The target, an ArsR family transcriptional regulator from Rhodocyclales: MEPPVAHRQEEINTLPCADERVSEAVASLQDDLDAGLFKALSDPTRLRIVSILVKHGRLSIAEITAHCPQDRSVVSRHLKHLREQGIVTHLKDGRFSYYELDGFEIMRRLQRILEQMSVLMRSCYPDAMRAFEAESASRCVATSRSSPEHA

The starting design, a 64-residue minibinder: GVEEVIRAAEEVLESPDPSPSEILEALLELVKYFVSGEISPEEKLELFKLAHELFRALLESAKQ

Predicted structure:
């Protein structure tokens, strides 16, 4: 039997989420959820192909297929999907055809997502975000061991 | 629910060698709940922390 008093304290510490930056951040996050990135990366075979390319770099379709249990036609279909979504780049060097991950673009999209989440946290939950940031910053300082002299 | 999403992310982070696909799946599901959430500020902060840890894990996976 614990009373619900703790919920009231949390609500008091929360600021309203009605500014334009919050609206833009929500829209951006929703676009990323609805865009092809989430769909492209939700398939286990496509994620395996991404992992292979992260680990090995630029590979031909034959080389990618050698790392997959699926046959070449299945791998080719997934590579087409990944290319259409901007996740892989198809490179031709004369007669040779290679694929490589656009890892910079993928990481940039993911980092943008994290930045938009940070905007929401700072705007809507500033006390929680301030505590998180203070804890992260104090890690280097707070390891002094001395109890009465905590900085 | 959000509790299942948090548990799944924690399982990925506790794995000694999580695949990039496992990390991405957990991260994307966290973002979904973070954006849509009728969840408490503490739950949003937890999702935020886990998202950063998953992103760091994905970067480590890319170095291999």
């Amino acid at each position: 039997m614990e009373p619900p008093v703790a919920h009231r304290q949390e609500e008091i510490n929360t600021l309203p989420c009605a500014d334009e930056r919050v609206s833009e951040a929500v829209a951006s996050l929703q676009d990323d959820l609805d865009a092809g990135l989430f769909k492209a990366l939700s398939d286990p075979t496509r994620l395996r192909i991404v992992s292979i390319l992260v680990k090995h770099g630029r590979l031909s379709i034959a080389e990618i297929t050698a790392h997959c249990p699926q046959d070449r036609s299945v791998v080719s279909r997934h590579l087409k999907h990944l290319r259409e979504q901007g996740i892989v780049t198809h490179l031709k060097d004369g007669r040779f055809s290679y694929y490589e991950l656009d890892g910079f673009e993928i990481m940039r999209r993911l980092q943008r997502i994290l930045e938009q989440m940070s905007v929401l946290m700072r705007s809507c939950y500033p006390d929680a975000m301030r505590a998180f940031e203070a804890e992260s910053a104090s890690r280097c300082v707070a390891t002094s061991r001395s109890s009465p002299e905590h900085a | 629910g959000v509790e299942e999403v948090i548990r799944a992310a924690e399982e990925v982070l506790e794995s000694p060698d999580p695949s990039p696909s496992e990390i991405l799946e957990a991260l994307l599901e966290l973002v979904k709940y973070f954006v849509s959430g009728e969840i408490s500020p503490e739950e949003k902060l937890e999702l935020f922390k886990l998202a950063h840890e998953l992103f760091r894990a994905l970067l480590e996976s890319a170095k291999q």

The site is largely helical and hydrophobic. The binder's second helix lies against target residues including Leu33, Phe38, Leu41 and Leu47, while its third follows a surface running from Met107 through Met117 and Met121 to Phe132. All structures here are computed models, and every binding outcome is a prediction drawn from them, not a measurement.

## Variant 1: L28D

The calculation is indifferent to L28D, so the starting design stays. Binder Leu28, in the second helix, touches target Phe38 and Leu41, whereas aspartate reaches only Phe38. New contacts elsewhere, including one between binder Leu27 and target Phe38, may offset the loss.

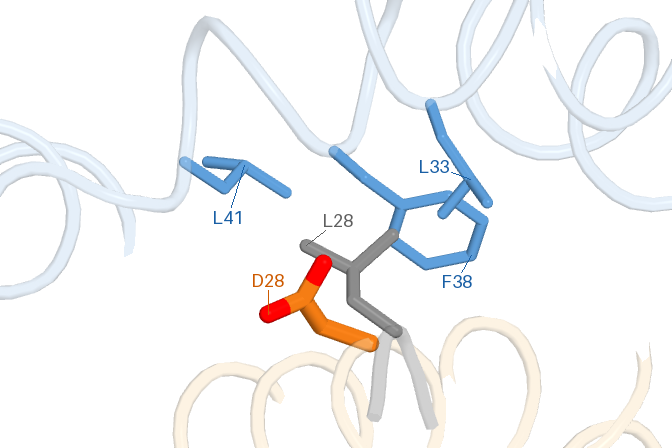
L28D beside target Leu33, Phe38 and Leu41, with the old side chain gray, the new one orange and target residues blue. Here and below, any dashes link polar atoms that lie close in one sampled model; only those that persist from model to model count as bonds in the text.

## Variant 2: P20V and K49R

P20V with K49R is neither favored nor disfavored, and is not kept. In the second helix, valine trades proline's contact with target Ser51 for Val54. In the third, arginine stays against target Phe132 and adds a salt bridge to Glu135, which may be worth little if exposed to water.

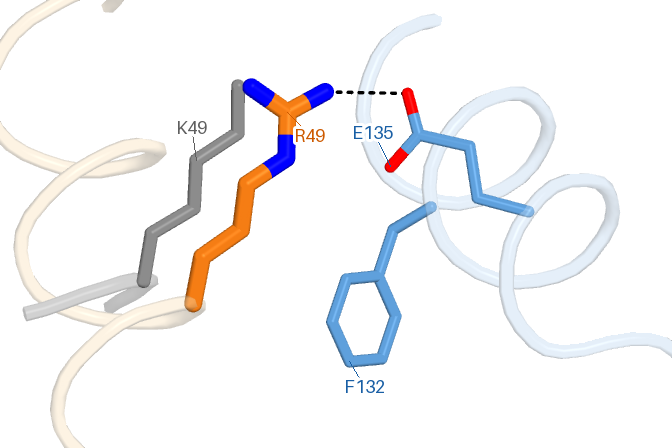
K49R with target Phe132 and Glu135.

## Variant 3: K44I and F48L

Together, K44I and F48L are strongly disfavored and are dropped. In the binder's third helix, Lys44 originally meets target Tyr125, and Phe48 sits among target Met117, Ser118, Met121, Met129 and Phe132. The variant cannot be placed reliably, so its contacts are unknown. Leucine may underfill the ring's space, but either edit could be responsible.

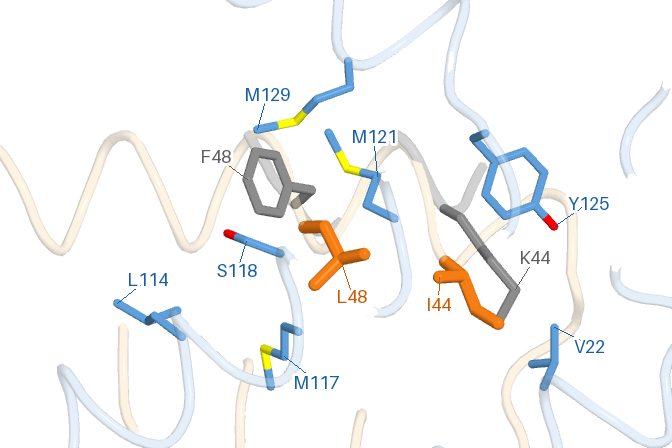
F48L and K44I near target Met117, Met121, Tyr125 and Met129.

## Variant 4: K44R and L45M

K44R and L45M are favored by the calculation, and both enter the best design so far. Arginine keeps lysine's contact with target Tyr125, adds a hydrogen bond to it and reaches Met121. Methionine, like the leucine before it, touches target Met121, Ala128 and Phe132. Arginine's combination of a nonpolar stem and a polar tip plausibly suits this spot, though the two contributions are not separated.

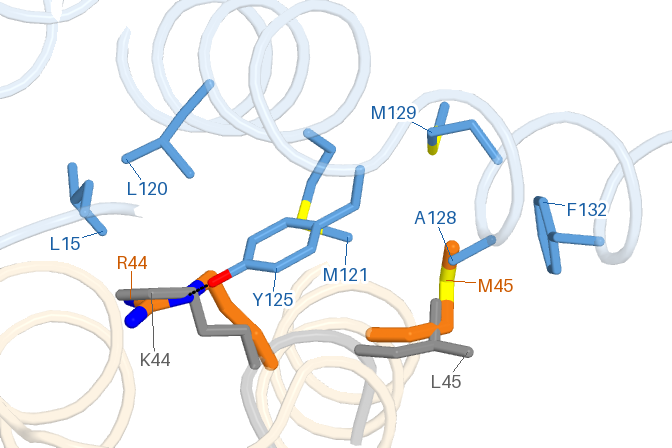
L45M and K44R among target Met121, Tyr125, Ala128 and Phe132.

## Variant 5: E38L and I39V

Adding E38L and I39V leaves the prediction about level, and neither is retained. Both lie in the loop between the binder's second and third helices. Binder Glu38 only grazes target Glu11 and Ile12, while Ile39 and both replacements lack a persistent partner, so there is probably little packing to alter.

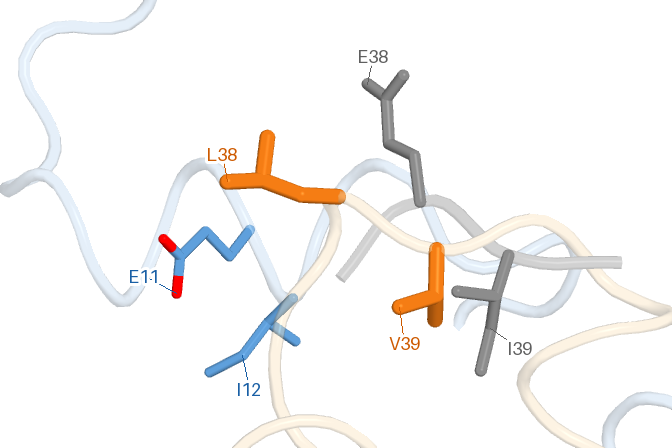
E38L and I39V near target Glu11 and Ile12.

## Variant 6: K32Q and F34M

The second-helix pair K32Q and F34M is heavily disfavored and is discarded. Glutamine preserves lysine's contact with target Leu33. Binder Phe34, however, spans target Leu29, Met117, Leu120 and Met121, and methionine loses both leucines. Replacing a broad ring with a thin, flexible chain is the likelier cause.

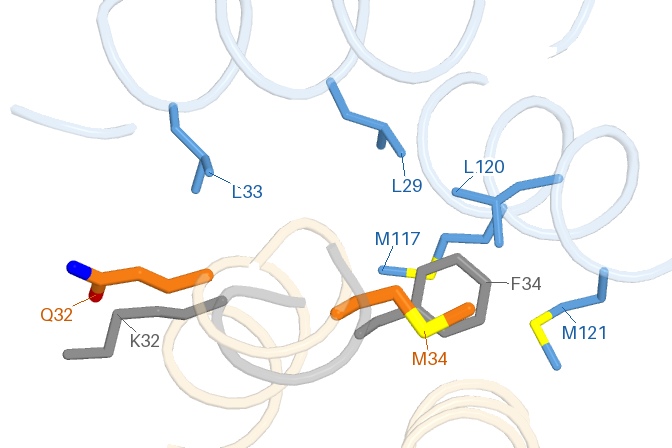
F34M and K32Q with target Leu29, Leu33, Met117, Leu120 and Met121.

## Variant 7: V35H

V35H alone is strongly disfavored by the calculation, so valine stays. Binder Val35, in the second helix, rests against target Leu29, and the histidine variant yields no dependable arrangement of the complex. A larger, polar ring may fit poorly on this hydrophobic patch.

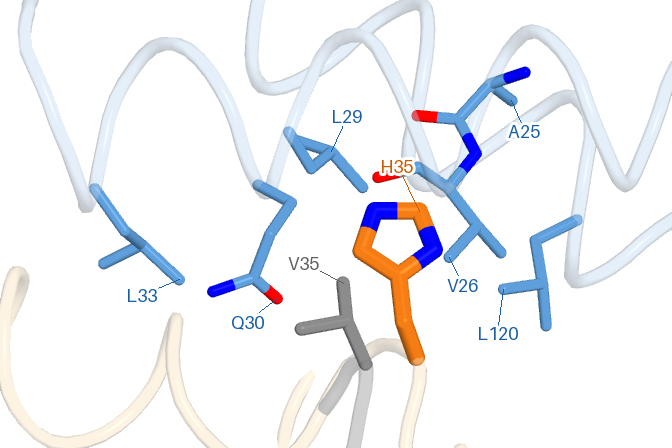
V35H laid onto the earlier design's pose, near target Val26, Leu29, Leu33 and Leu120.

## Variant 8: V31I and L58I

With V31I and L58I, the calculation shows no real preference, and the best design so far stands. Binder Ile31 adds target Met117 to valine's partners, Leu33 and Phe38. Binder Ile58 keeps target Met107 and adds Leu110. Touching more hydrophobic residues does not necessarily improve predicted binding.

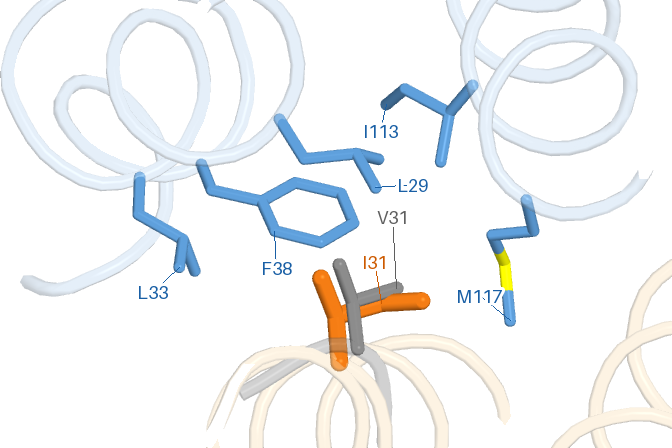
V31I beside target Leu33, Phe38 and Met117.

## Variant 9: F34M and P41F

F34M, now paired with P41F, is sharply disfavored and again left behind. Early in the binder's third helix, Phe41 retains proline's contact with target Tyr125 and gains Ala128. Binder Met34 once more loses target Leu29 and Leu120. The repetition casts suspicion on F34M without isolating it.

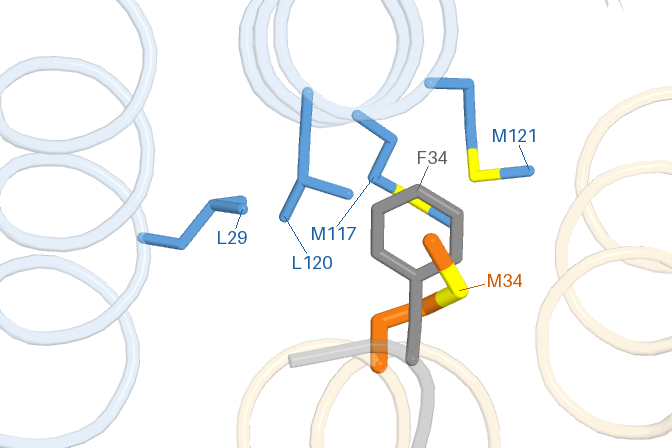
F34M with target Leu29, Met117, Leu120 and Met121.

## Variant 10: L28I and F34L

Combining L28I with F34L gives a strongly disfavored variant, which is set aside. Binder Ile28 extends from target Phe38 to Leu41 and Ser42, but binder Leu34 retains only target Met117. Hydrophobic character alone seems insufficient at position 34, where the ring's reach and shape probably matter.

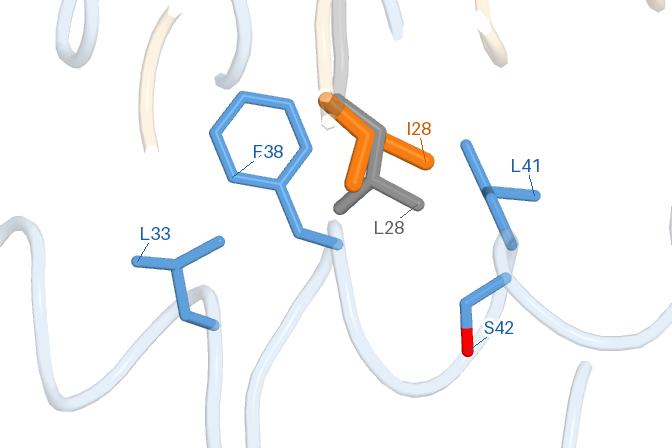
L28I near target Leu33, Phe38, Leu41 and Ser42.

## Variant 11: R44A

R44A is disfavored by a wide margin, and arginine remains. Alanine still touches target Met121 and Tyr125, but offers less surface and loses the hydrogen bond to Tyr125. This single edit shows that binder Arg44 matters to the prediction, although it cannot distinguish the roles of length, charge and hydrogen bonding.

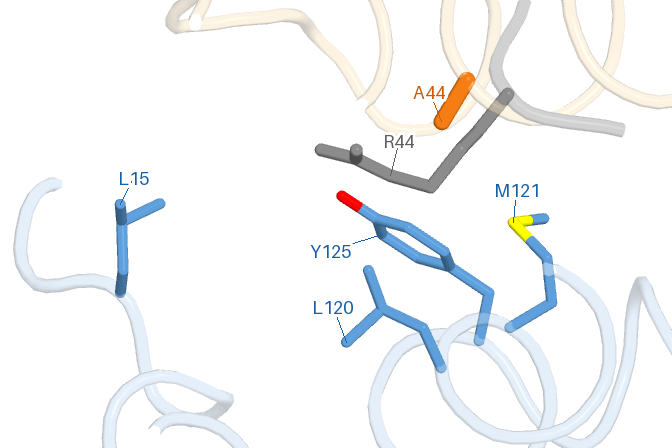
R44A with target Leu15, Leu120, Met121 and Tyr125.

## Variant 12: S36Y

S36Y is favored by the calculation and joins the best design so far. Binder Ser36, late in the second helix, has no lasting contact with the target. Tyrosine lies against target Gln30 and Leu33 and hydrogen bonds to Asp34. Some neighboring contacts shift too, but the gain plausibly comes from covering a partly polar surface beyond serine's reach.

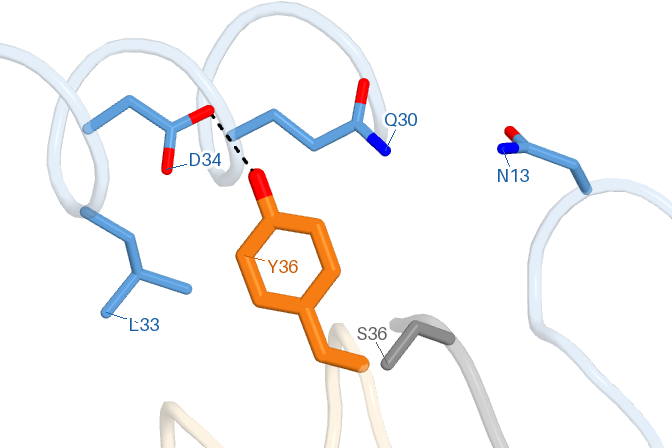
S36Y beside target Gln30, Leu33 and Asp34.

## Variant 13: Y36H and H52L

Given Y36H and H52L, the calculation disfavors the pair, and neither carries forward. Binder His36 keeps target Leu33 but gives up Gln30 and the bond to Asp34. In the third helix, leucine at position 52 meets target Phe132 instead of Leu114. Either change could contribute.

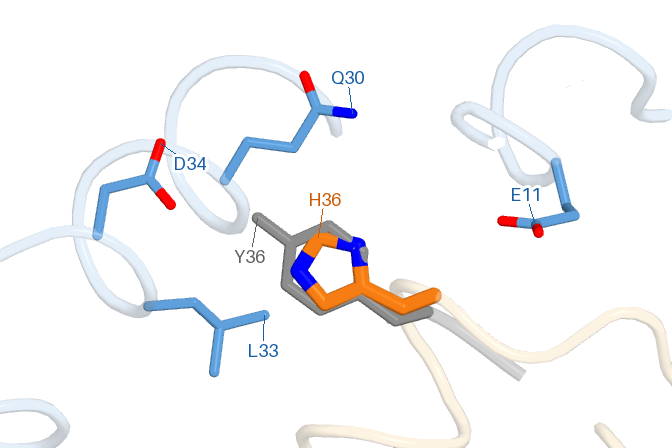
Y36H with target Gln30, Leu33 and Asp34.

## Variant 14: F34V and I39V

F34V with I39V is strongly disfavored and is not adopted. Binder Phe34 now contacts target Ile12, Met117, Leu120 and Met121, of which the small valine reaches only Met117. The binder loop also loses a backbone hydrogen bond from position 39 to target Glu10. Earlier variants point toward lost ring packing, but the loop may share the cost.

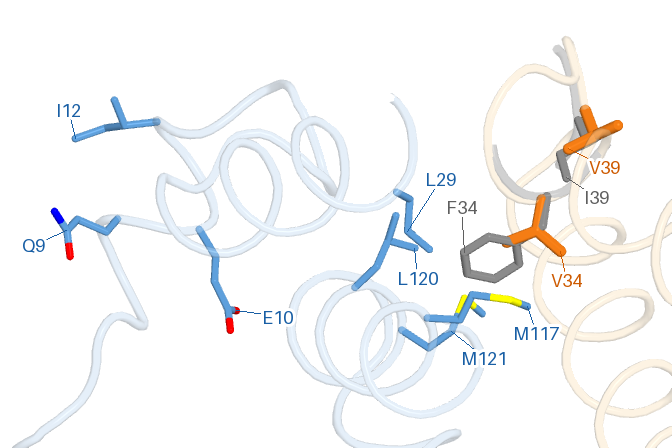
F34V and I39V near target Glu10, Ile12, Met117, Leu120 and Met121.

## Variant 15: F34Y and R44H

The variant carrying F34Y and R44H is heavily disfavored, leaving the best design so far unchanged. Binder Tyr34 keeps most of phenylalanine's partners and hydrogen bonds to the backbone of target Met117. Binder His44 still bonds to target Tyr125 but lacks arginine's bond to the Glu10 backbone. Both positions lose target Ile12. A looser hold on this target loop, or the cost of burying a hydroxyl, could explain the result.

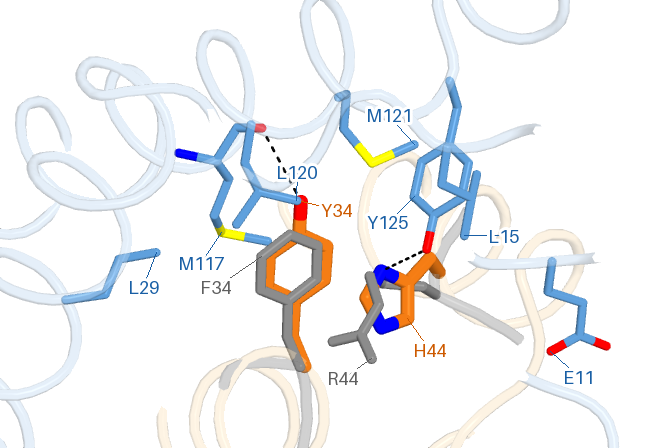
R44H and F34Y among target Met117, Leu120, Met121 and Tyr125.

## Variant 16: F55Y and A62F

F55Y and A62F, both in the third helix, are favored by the calculation and carried forward. Binder Tyr55 keeps phenylalanine's contacts with target Met107, Leu110, Gln111 and Leu114. Where binder Ala62 has no stable partner, phenylalanine reaches target Val54, Leu101, Gly103 and Met107. Covering this extra nonpolar patch is the likelier benefit, though neither edit is tested alone.

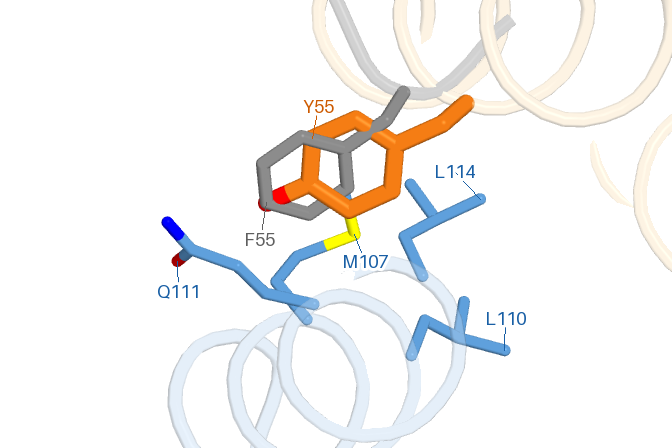
F55Y against target Met107, Leu110, Gln111 and Leu114.

## Variant 17: L27Y

L27Y makes little difference to the calculation, so leucine is retained. From the second helix, tyrosine keeps target Leu110, hydrogen bonds to its backbone and adds Ile113 and Leu114. Binder Met45 meanwhile loses target Phe132. That loss, or stripping water from the hydroxyl, may cancel the gains.

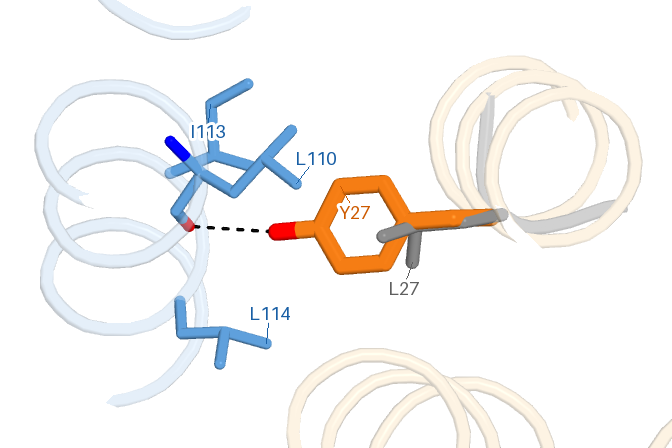
L27Y with target Leu110, Ile113 and Leu114.

## What the target asks of a binder

The best design overall is variant 16, which carries S36Y, K44R, L45M, F55Y and A62F and is strongly favored over the start in a confidently modeled complex.

Its sequence: GVEEVIRAAEEVLESPDPSPSEILEALLELVKYFVYGEISPEERMELFKLAHELYRALLESFKQ

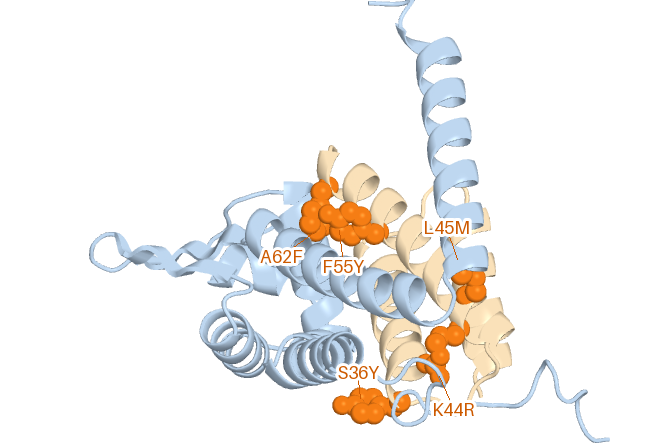
The final complex, with the target pale blue, the binder pale orange and side chains that differ from the start as orange spheres.

The predictions favor a hydrophobic center, with binder Phe34 and Phe48 against target Met117 and Met121, and a compact Val35 against target Leu29. Beside it they favor a long, hydrogen-bonding arginine at binder position 44, accompanied by methionine at 45. In the final model, this arginine lies against target Tyr125 and bonds to the Glu10 backbone.

At the edges, they favor aromatic rings that reach additional surface. Binder Tyr36 covers target Gln30 and Leu33, although its bond to Asp34 is absent from the final model. Binder Phe62, introduced with Tyr55, covers the patch around target Val54 and Leu101.

The predictions argue against histidine at binder position 35, alanine at 44, and the pairs K44I with F48L and Y36H with H52L. Every variant replacing Phe34 is strongly disfavored, even with tyrosine, though each includes a second edit. Binder positions 20, 27, 28, 31, 38, 39, 49 and 58 each tolerate a substitution without predicted gain. Overall, the calculation favors preserving the shape of the central side chains while extending contact at the margins.